# Mutating a minibinder against an archaeal ferredoxin-type protein

The target was a 4Fe-4S ferredoxin-type domain-containing protein from Candidatus Bathyarchaeota archaeon.

Target sequence: MSNRLIFKTRTCEVIIDYDKCIAPKCRFTCVKADRLYGRSILKIADGKPVLAVSMDEASRICNECLACEIHCEWSGGKAVKVVVPL

Starting binder, the first reference: GREELKRRIRRILKEFFESSFIENSDGTVKLIIDGEEFNLSKKLASIFKFQHANPFERRVPEMNEDDLEEFADARTDILAEKIADHLEKNQ

Computed backbone of the complex, before any changes:
Amino acid sequence: MSNRLIFKTRTCEVIIDYDKCIAPKCRFTCVKADRLYGRSILKIADGKPVLAVSMDEASRICNECLACEIHCEWSGGKAVKVVVPL
Amino acid sequence: GREELKRRIRRILKEFFESSFIENSDGTVKLIIDGEEFNLSKKLASIFKFQHANPFERRVPEMNEDDLEEFADARTDILAEKIADHLEKNQ
Repeated sequence: MSNRLIFKTRTCEVIIDYDKCIAPKCRFTCVKADRLYGRSILKIADGKPVLAVSMDEASRICNECLACEIHCEWSGGKAVKVVVPL
Repeated sequence: GREELKRRIRRILKEFFESSFIENSDGTVKLIIDGEEFNLSKKLASIFKFQHANPFERRVPEMNEDDLEEFADARTDILAEKIADHLEKNQ
């Protein structure tokens, strides 16, 4: 069992690898990015980013902006990956 | 090399020129890079269109054009990385 949060979106899969996650050092940049650019599907709980909604709801409302991955790459631990099935 | 491939993919994603982005009869889309072709799933074609490079569905009045452009460029860069990784893996 890996230490990860995984949820599906309309076309992609989002993986947050808690072994790479450096929250709170990044000041939860992925959650902030999701609030700014996305649909606020992430929140802070127990010092890490988690879903604020059910997985079913996240899969429906995620706008696939990739903001969570982009900001984690910029200022985080590169823990967030959006898998685009090519 | 890899950096040149990424620059070519970024150009295609940003411009979406008809000659570089061809829709197949089954709804999948074809990208042409230096005369080489690869197919994308139709489920993913929308993620590469320009409108997906502007992710704001709830507008913030204070958000300026420079911030939006920077974000769109970053999104294009990440998509180009994913495509380049895919092509290298399948060679």

All structures and mutation effects described here were computed, not measured by experiment.

## L44Y/A74L/K82Y

The binder's Leu44 lay against target Thr11 and Val84 through Leu86, and its Ala74 against target Ile70 and Trp74. Its Lys82 formed a salt bridge with target Glu69 and a hydrogen bond to the backbone of target Val82.

With L44Y/A74L/K82Y, binding was expected to decrease sharply relative to the reference. No reliable complex emerged. Tyrosine cannot form the salt bridge, and the larger side chains may have crowded the interface.

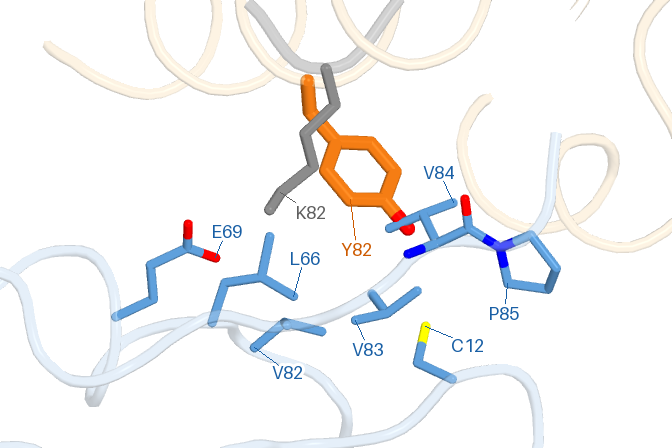
K82Y near target Glu69, Val82 and Val84, with the old side chain gray, the new one orange and target residues blue. Each close-up shows one of several predicted models, with close polar atoms joined by dashes; the text counts only contacts that most of the models share.

## L79Q

Leu79, in the binder's third helix, rested on target Leu66. L79Q was predicted to be highly detrimental to binding, and left the binder's placement uncertain. A polar amide is probably a poor partner for this leucine.

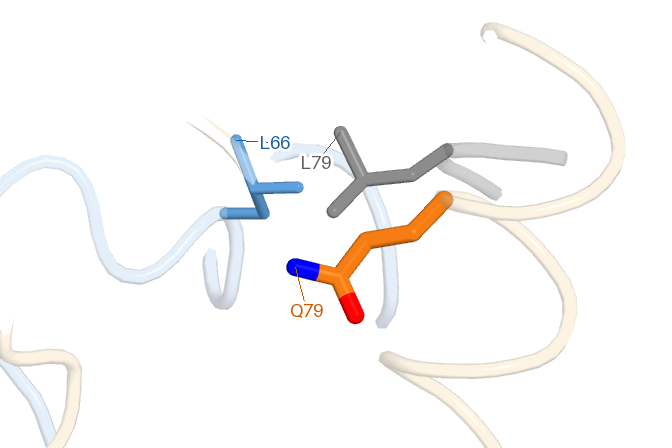
L79Q beside target Leu66.

## I47E/F56N

Ile47, in the binder's second helix, touched target Val84, while the binder's loop residue Phe56 had no steady partner. Introducing I47E/F56N lowered the predicted affinity, with no convincing binding mode. Burying a charge against valine may have been costly, though F56N could have contributed.

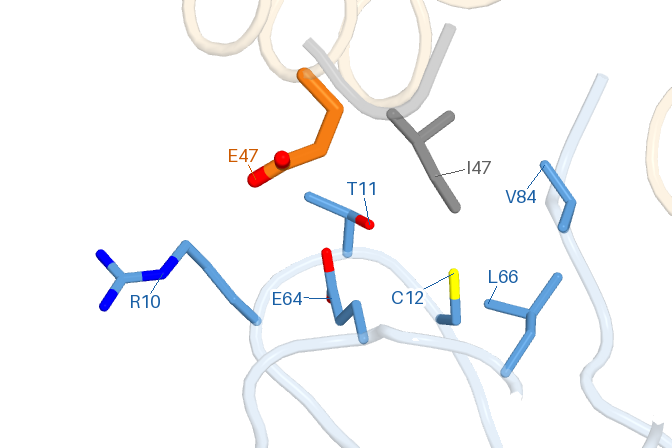
I47E near target Thr11, Cys12 and Val84.

## M63F/H86M

The binder's loop residue Met63 contacted target Leu36 and Tyr37, and its His86 met target Leu86. With M63F/H86M, the modelled complex was less stable and its geometry uncertain. A rigid ring may have fitted the loop site poorly, but the two effects could not be separated.

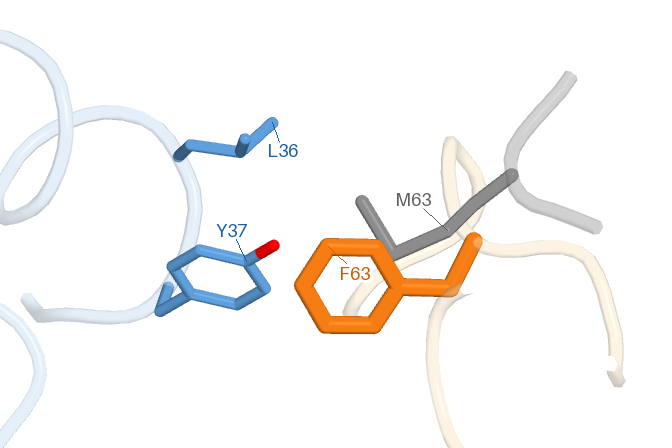
M63F beside target Leu36 and Tyr37.

## F71W

The binder's Phe71 nestled among target Tyr37, Cys65, Ala67 and Ile70. F71W impaired predicted binding and gave no dependable structure. Tryptophan's larger ring system was probably too bulky for the site.

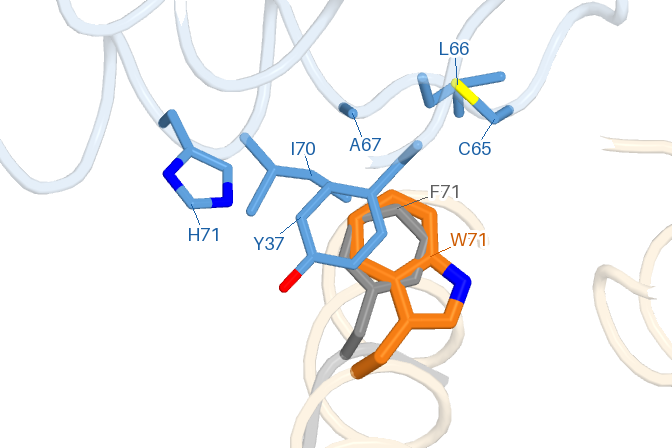
F71W among target Tyr37, Cys65, Ala67 and Ile70.

## R58K/I83D

The binder's loop residue Arg58 had no lasting target contact, and its Ile83 only grazed target Leu86. With R58K/I83D, binding was expected to fall far below the reference, and the complex could not be modelled reliably. The contacts did not explain this, though aspartate favors helices poorly and might have destabilized the binder's third helix.

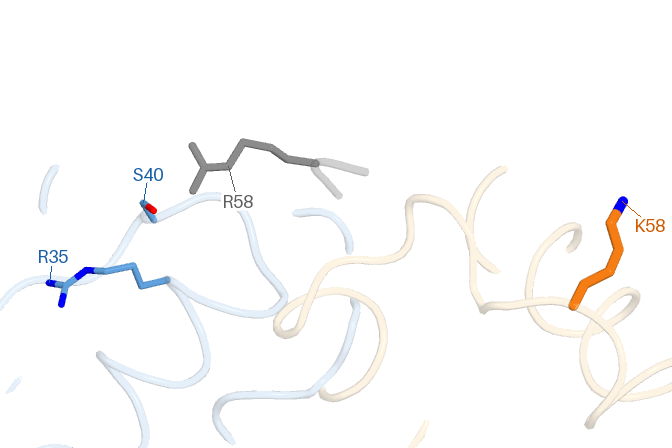
R58K near target Arg35 and Ser40.

## P55G/D67W/I83Y

In the binder, loop residue Pro55 lacked a steady partner, while Asp67 and Ile83 brushed target Tyr37 and Leu86, respectively. P55G/D67W/I83Y was predicted to be detrimental, leaving the binding mode unresolved. Such marginal contacts offered no clear explanation.

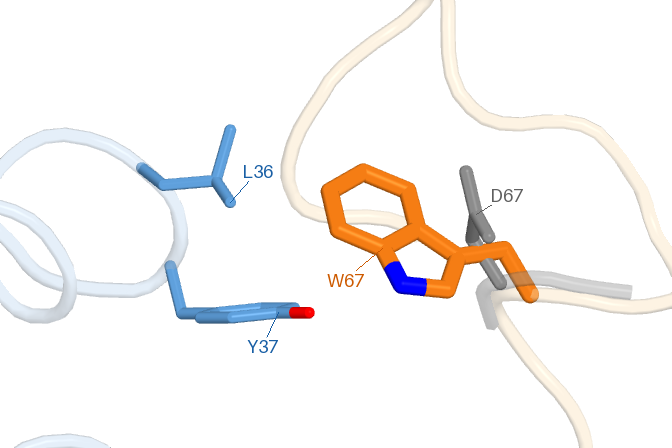
D67W near target Leu36 and Tyr37.

## I47F

The binder's Ile47 contacted only Val84 on the target. Introducing I47F raised the predicted affinity, and this variant became the reference.

Phe47 reached target Cys12 as well as Val84, suggesting that the ring filled a nonpolar space more completely. Nearby, binder Phe50 gained contact with target Thr11, and binder Gln51 hydrogen-bonded to target Glu64. Some contacts disappeared, including binder Arg75's hydrogen bond to the Glu64 backbone.

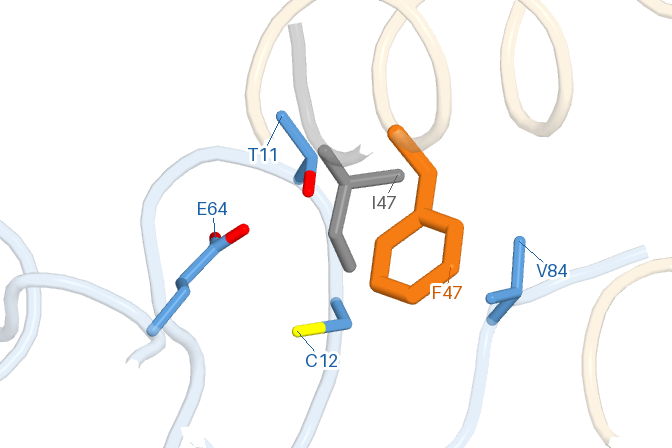
I47F near target Thr11, Cys12, Glu64 and Val84.

## F47L/R75N

The binder's Phe47 spanned target Cys12 and Val84, and its Arg75 hydrogen-bonded to the backbone of target Cys65. With F47L/R75N, the complex was predicted to be much less stable, and no trustworthy arrangement emerged. Both replacements were smaller, so either may have fallen short of its partners.

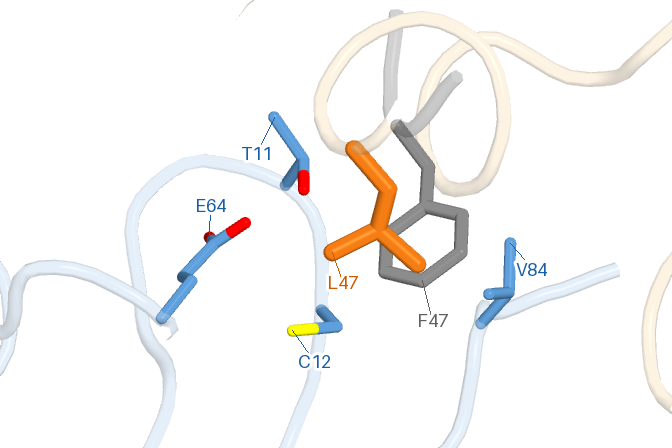
F47L near target Cys12 and Val84.

## L44M

In the reference, the binder's Leu44 only skimmed target Val84. L44M impaired modelled binding.

Met44 did settle against that valine, but the binder lost the Phe50 contact with target Thr11, the Gln51 hydrogen bond to target Glu64 and the His86 contact with target Val84. These losses apparently outweighed the gains, which included binder Arg59 bonding to the backbone of target Gly38.

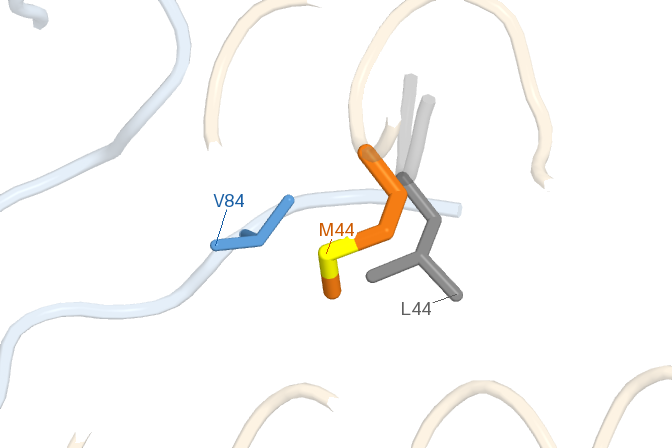
L44M beside target Val84.

## E70L

Glu70, in the binder's third helix, lay against target Trp74. With E70L, binding was expected to decrease greatly relative to the reference.

Leu70 still touched the tryptophan, but the same Phe50, Gln51 and His86 contacts vanished from the binder as with L44M. Local contacts did not explain the size of the drop. The position may be partly exposed and better suited to a long side chain with a charged tip.

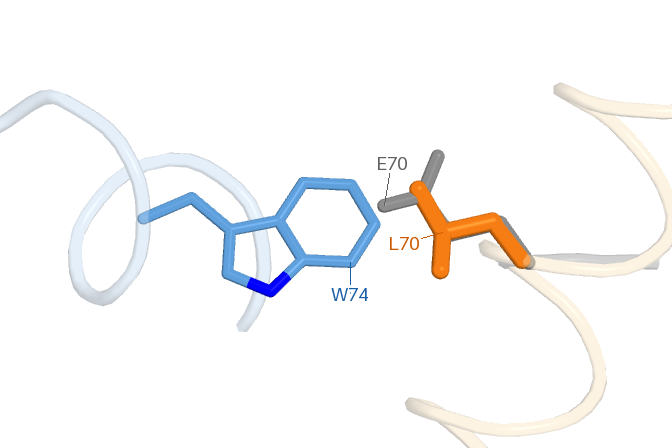
E70L beside target Trp74.

## F71A/N90A

The binder's Phe71 contacted target Tyr37, Ala67 and Ile70, while its Asn90 hardly reached target Leu86. F71A/N90A was predicted to be severely detrimental, with no well-defined complex. Removing the ring probably left a cavity, although F71A was not tested alone.

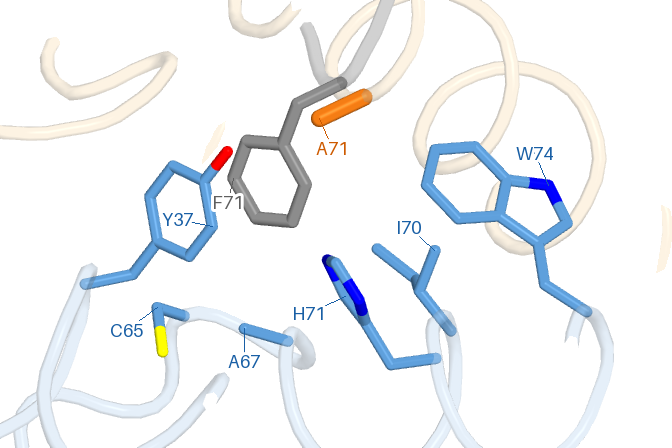
F71A among target Tyr37, Ala67 and Ile70.

## E70R/L79I

The binder's Glu70 and Leu79 touched target Trp74 and Leu66, respectively. Introducing E70R/L79I raised the predicted affinity, and both mutations entered the reference.

Both new residues kept those partners, and binder Phe50 gained contact with target Asn63. Arginine can lay its positive end over an aromatic ring, while isoleucine, unlike glutamine, preserved the nonpolar pairing with Leu66. Either could have supplied the benefit.

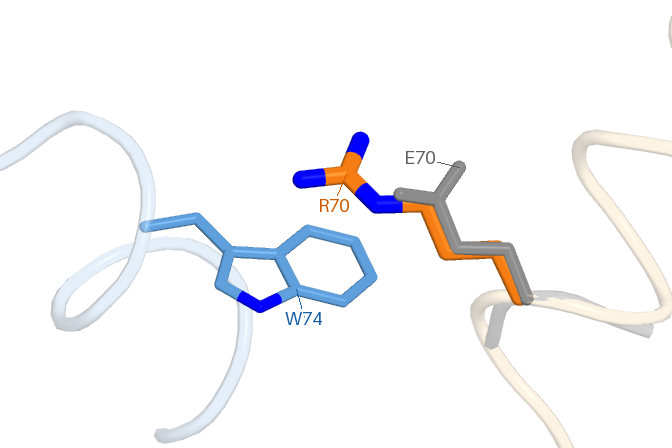
E70R beside target Trp74.

## K43L/F50L/Q51V

The binder's Lys43 rested on target Pro85, and its Phe50 covered target Arg10, Thr11, Asn63 and Glu64. Its Gln51 hydrogen-bonded to both the side chain and backbone of that glutamate. With K43L/F50L/Q51V, the modelled complex was far less stable.

Leu43 kept the proline contact, but Leu50 reached only Glu64, and Val51 had no steady partner. Binder His86 also lost its hold on target Val84 and Pro85. Reduced coverage and missing hydrogen bonds probably both mattered.

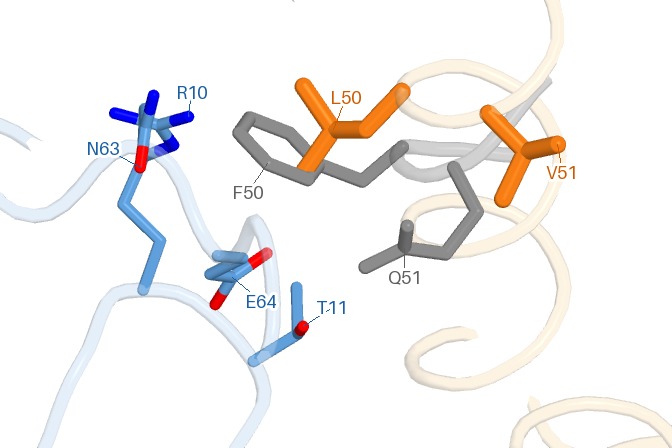
F50L/Q51V near target Arg10, Thr11, Asn63 and Glu64.

## K82E

The binder's Lys82 paired with target Glu69 and hydrogen-bonded to the backbone of target Val82. K82E strongly impaired predicted binding, and the binder could not be placed reliably. Glutamate would likely repel Glu69, and cannot donate a hydrogen bond to a backbone carbonyl.

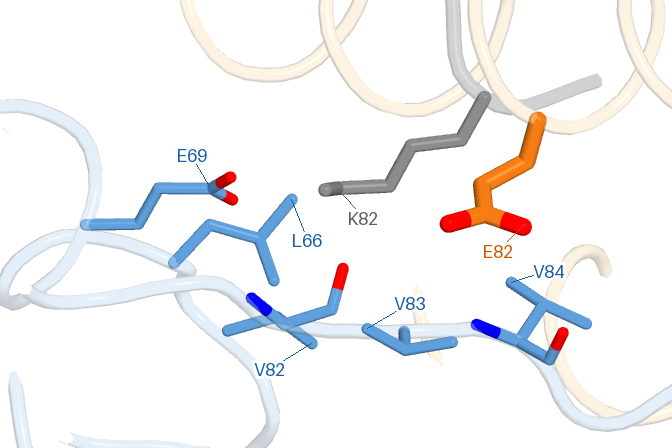
K82E near target Glu69 and Val82.

## K43E/R58H/M63V

The binder's Lys43 touched target Pro85, its Arg58 had no steady partner, and its Met63 contacted target Leu36 and Tyr37. With K43E/R58H/M63V, binding was expected to increase, and this variant became the reference.

Glu43 stayed on the proline, His58 remained unengaged, and Val63 kept only Leu36. However, binder Val60 and Glu62 now met target Tyr37 and Leu36, respectively. Binder Arg75 regained its bond to the target Glu64 backbone, while binder Gln51 and His86 each lost a backbone bond. The smaller valine may have let the loop settle closer, but no mutation was tested separately.

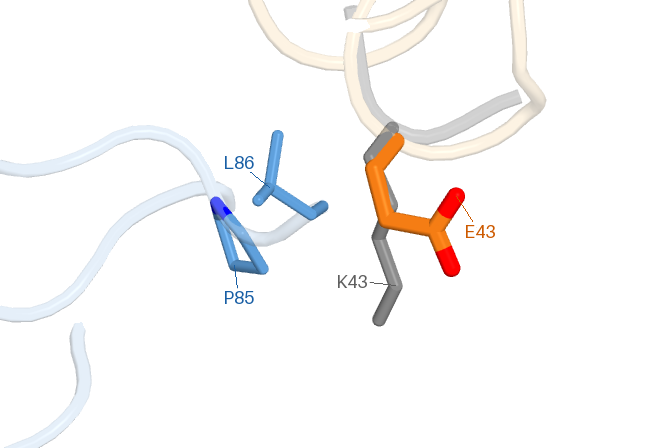
K43E near target Pro85 and Leu86.

## What the predictions favored

The best design carried K43E/I47F/R58H/M63V/E70R/L79I. It had a confidently modelled interface and was predicted to bind far better than the starting binder.

Final sequence: GREELKRRIRRILKEFFESSFIENSDGTVKLIIDGEEFNLSKELASFFKFQHANPFEHRVPEVNEDDLERFADARTDIIAEKIADHLEKNQ

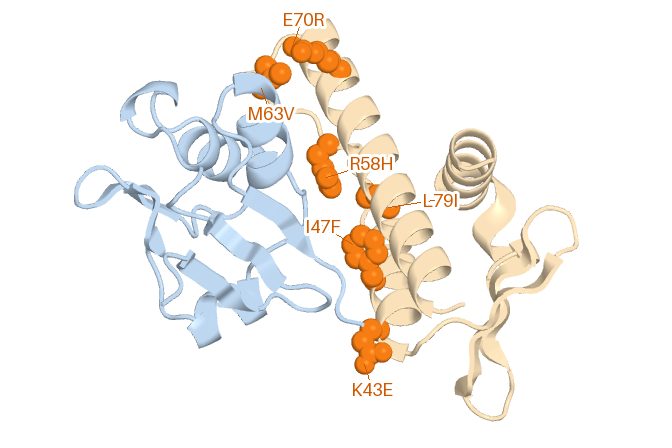
The final complex, with the target pale blue, the binder pale orange and side chains differing from the start as orange spheres.

The predictions favored closely fitting nonpolar side chains: phenylalanine at binder position 47 against target Cys12 and Val84, phenylalanine at 71 against target Tyr37, Ala67 and Ile70, and leucine or isoleucine at 79 against target Leu66. They also favored a positive charge at binder position 82, facing target Glu69.

With less certainty, since the evidence came from combined mutations, they supported keeping the binder's Phe50 over target Arg10 and Thr11, and its Gln51 and Arg75 as hydrogen-bond donors to target Glu64 and Cys65. The same caution applied to binder Arg70 against target Trp74 and binder Val63 against target Leu36.

The predictions argued against glutamate at binder position 82, glutamine at 79, tryptophan at 71, leucine at 70 and methionine at 44. Added bulk or hydrophobicity was no general remedy, and each side chain apparently had to suit the shape and charge of its own patch of the target.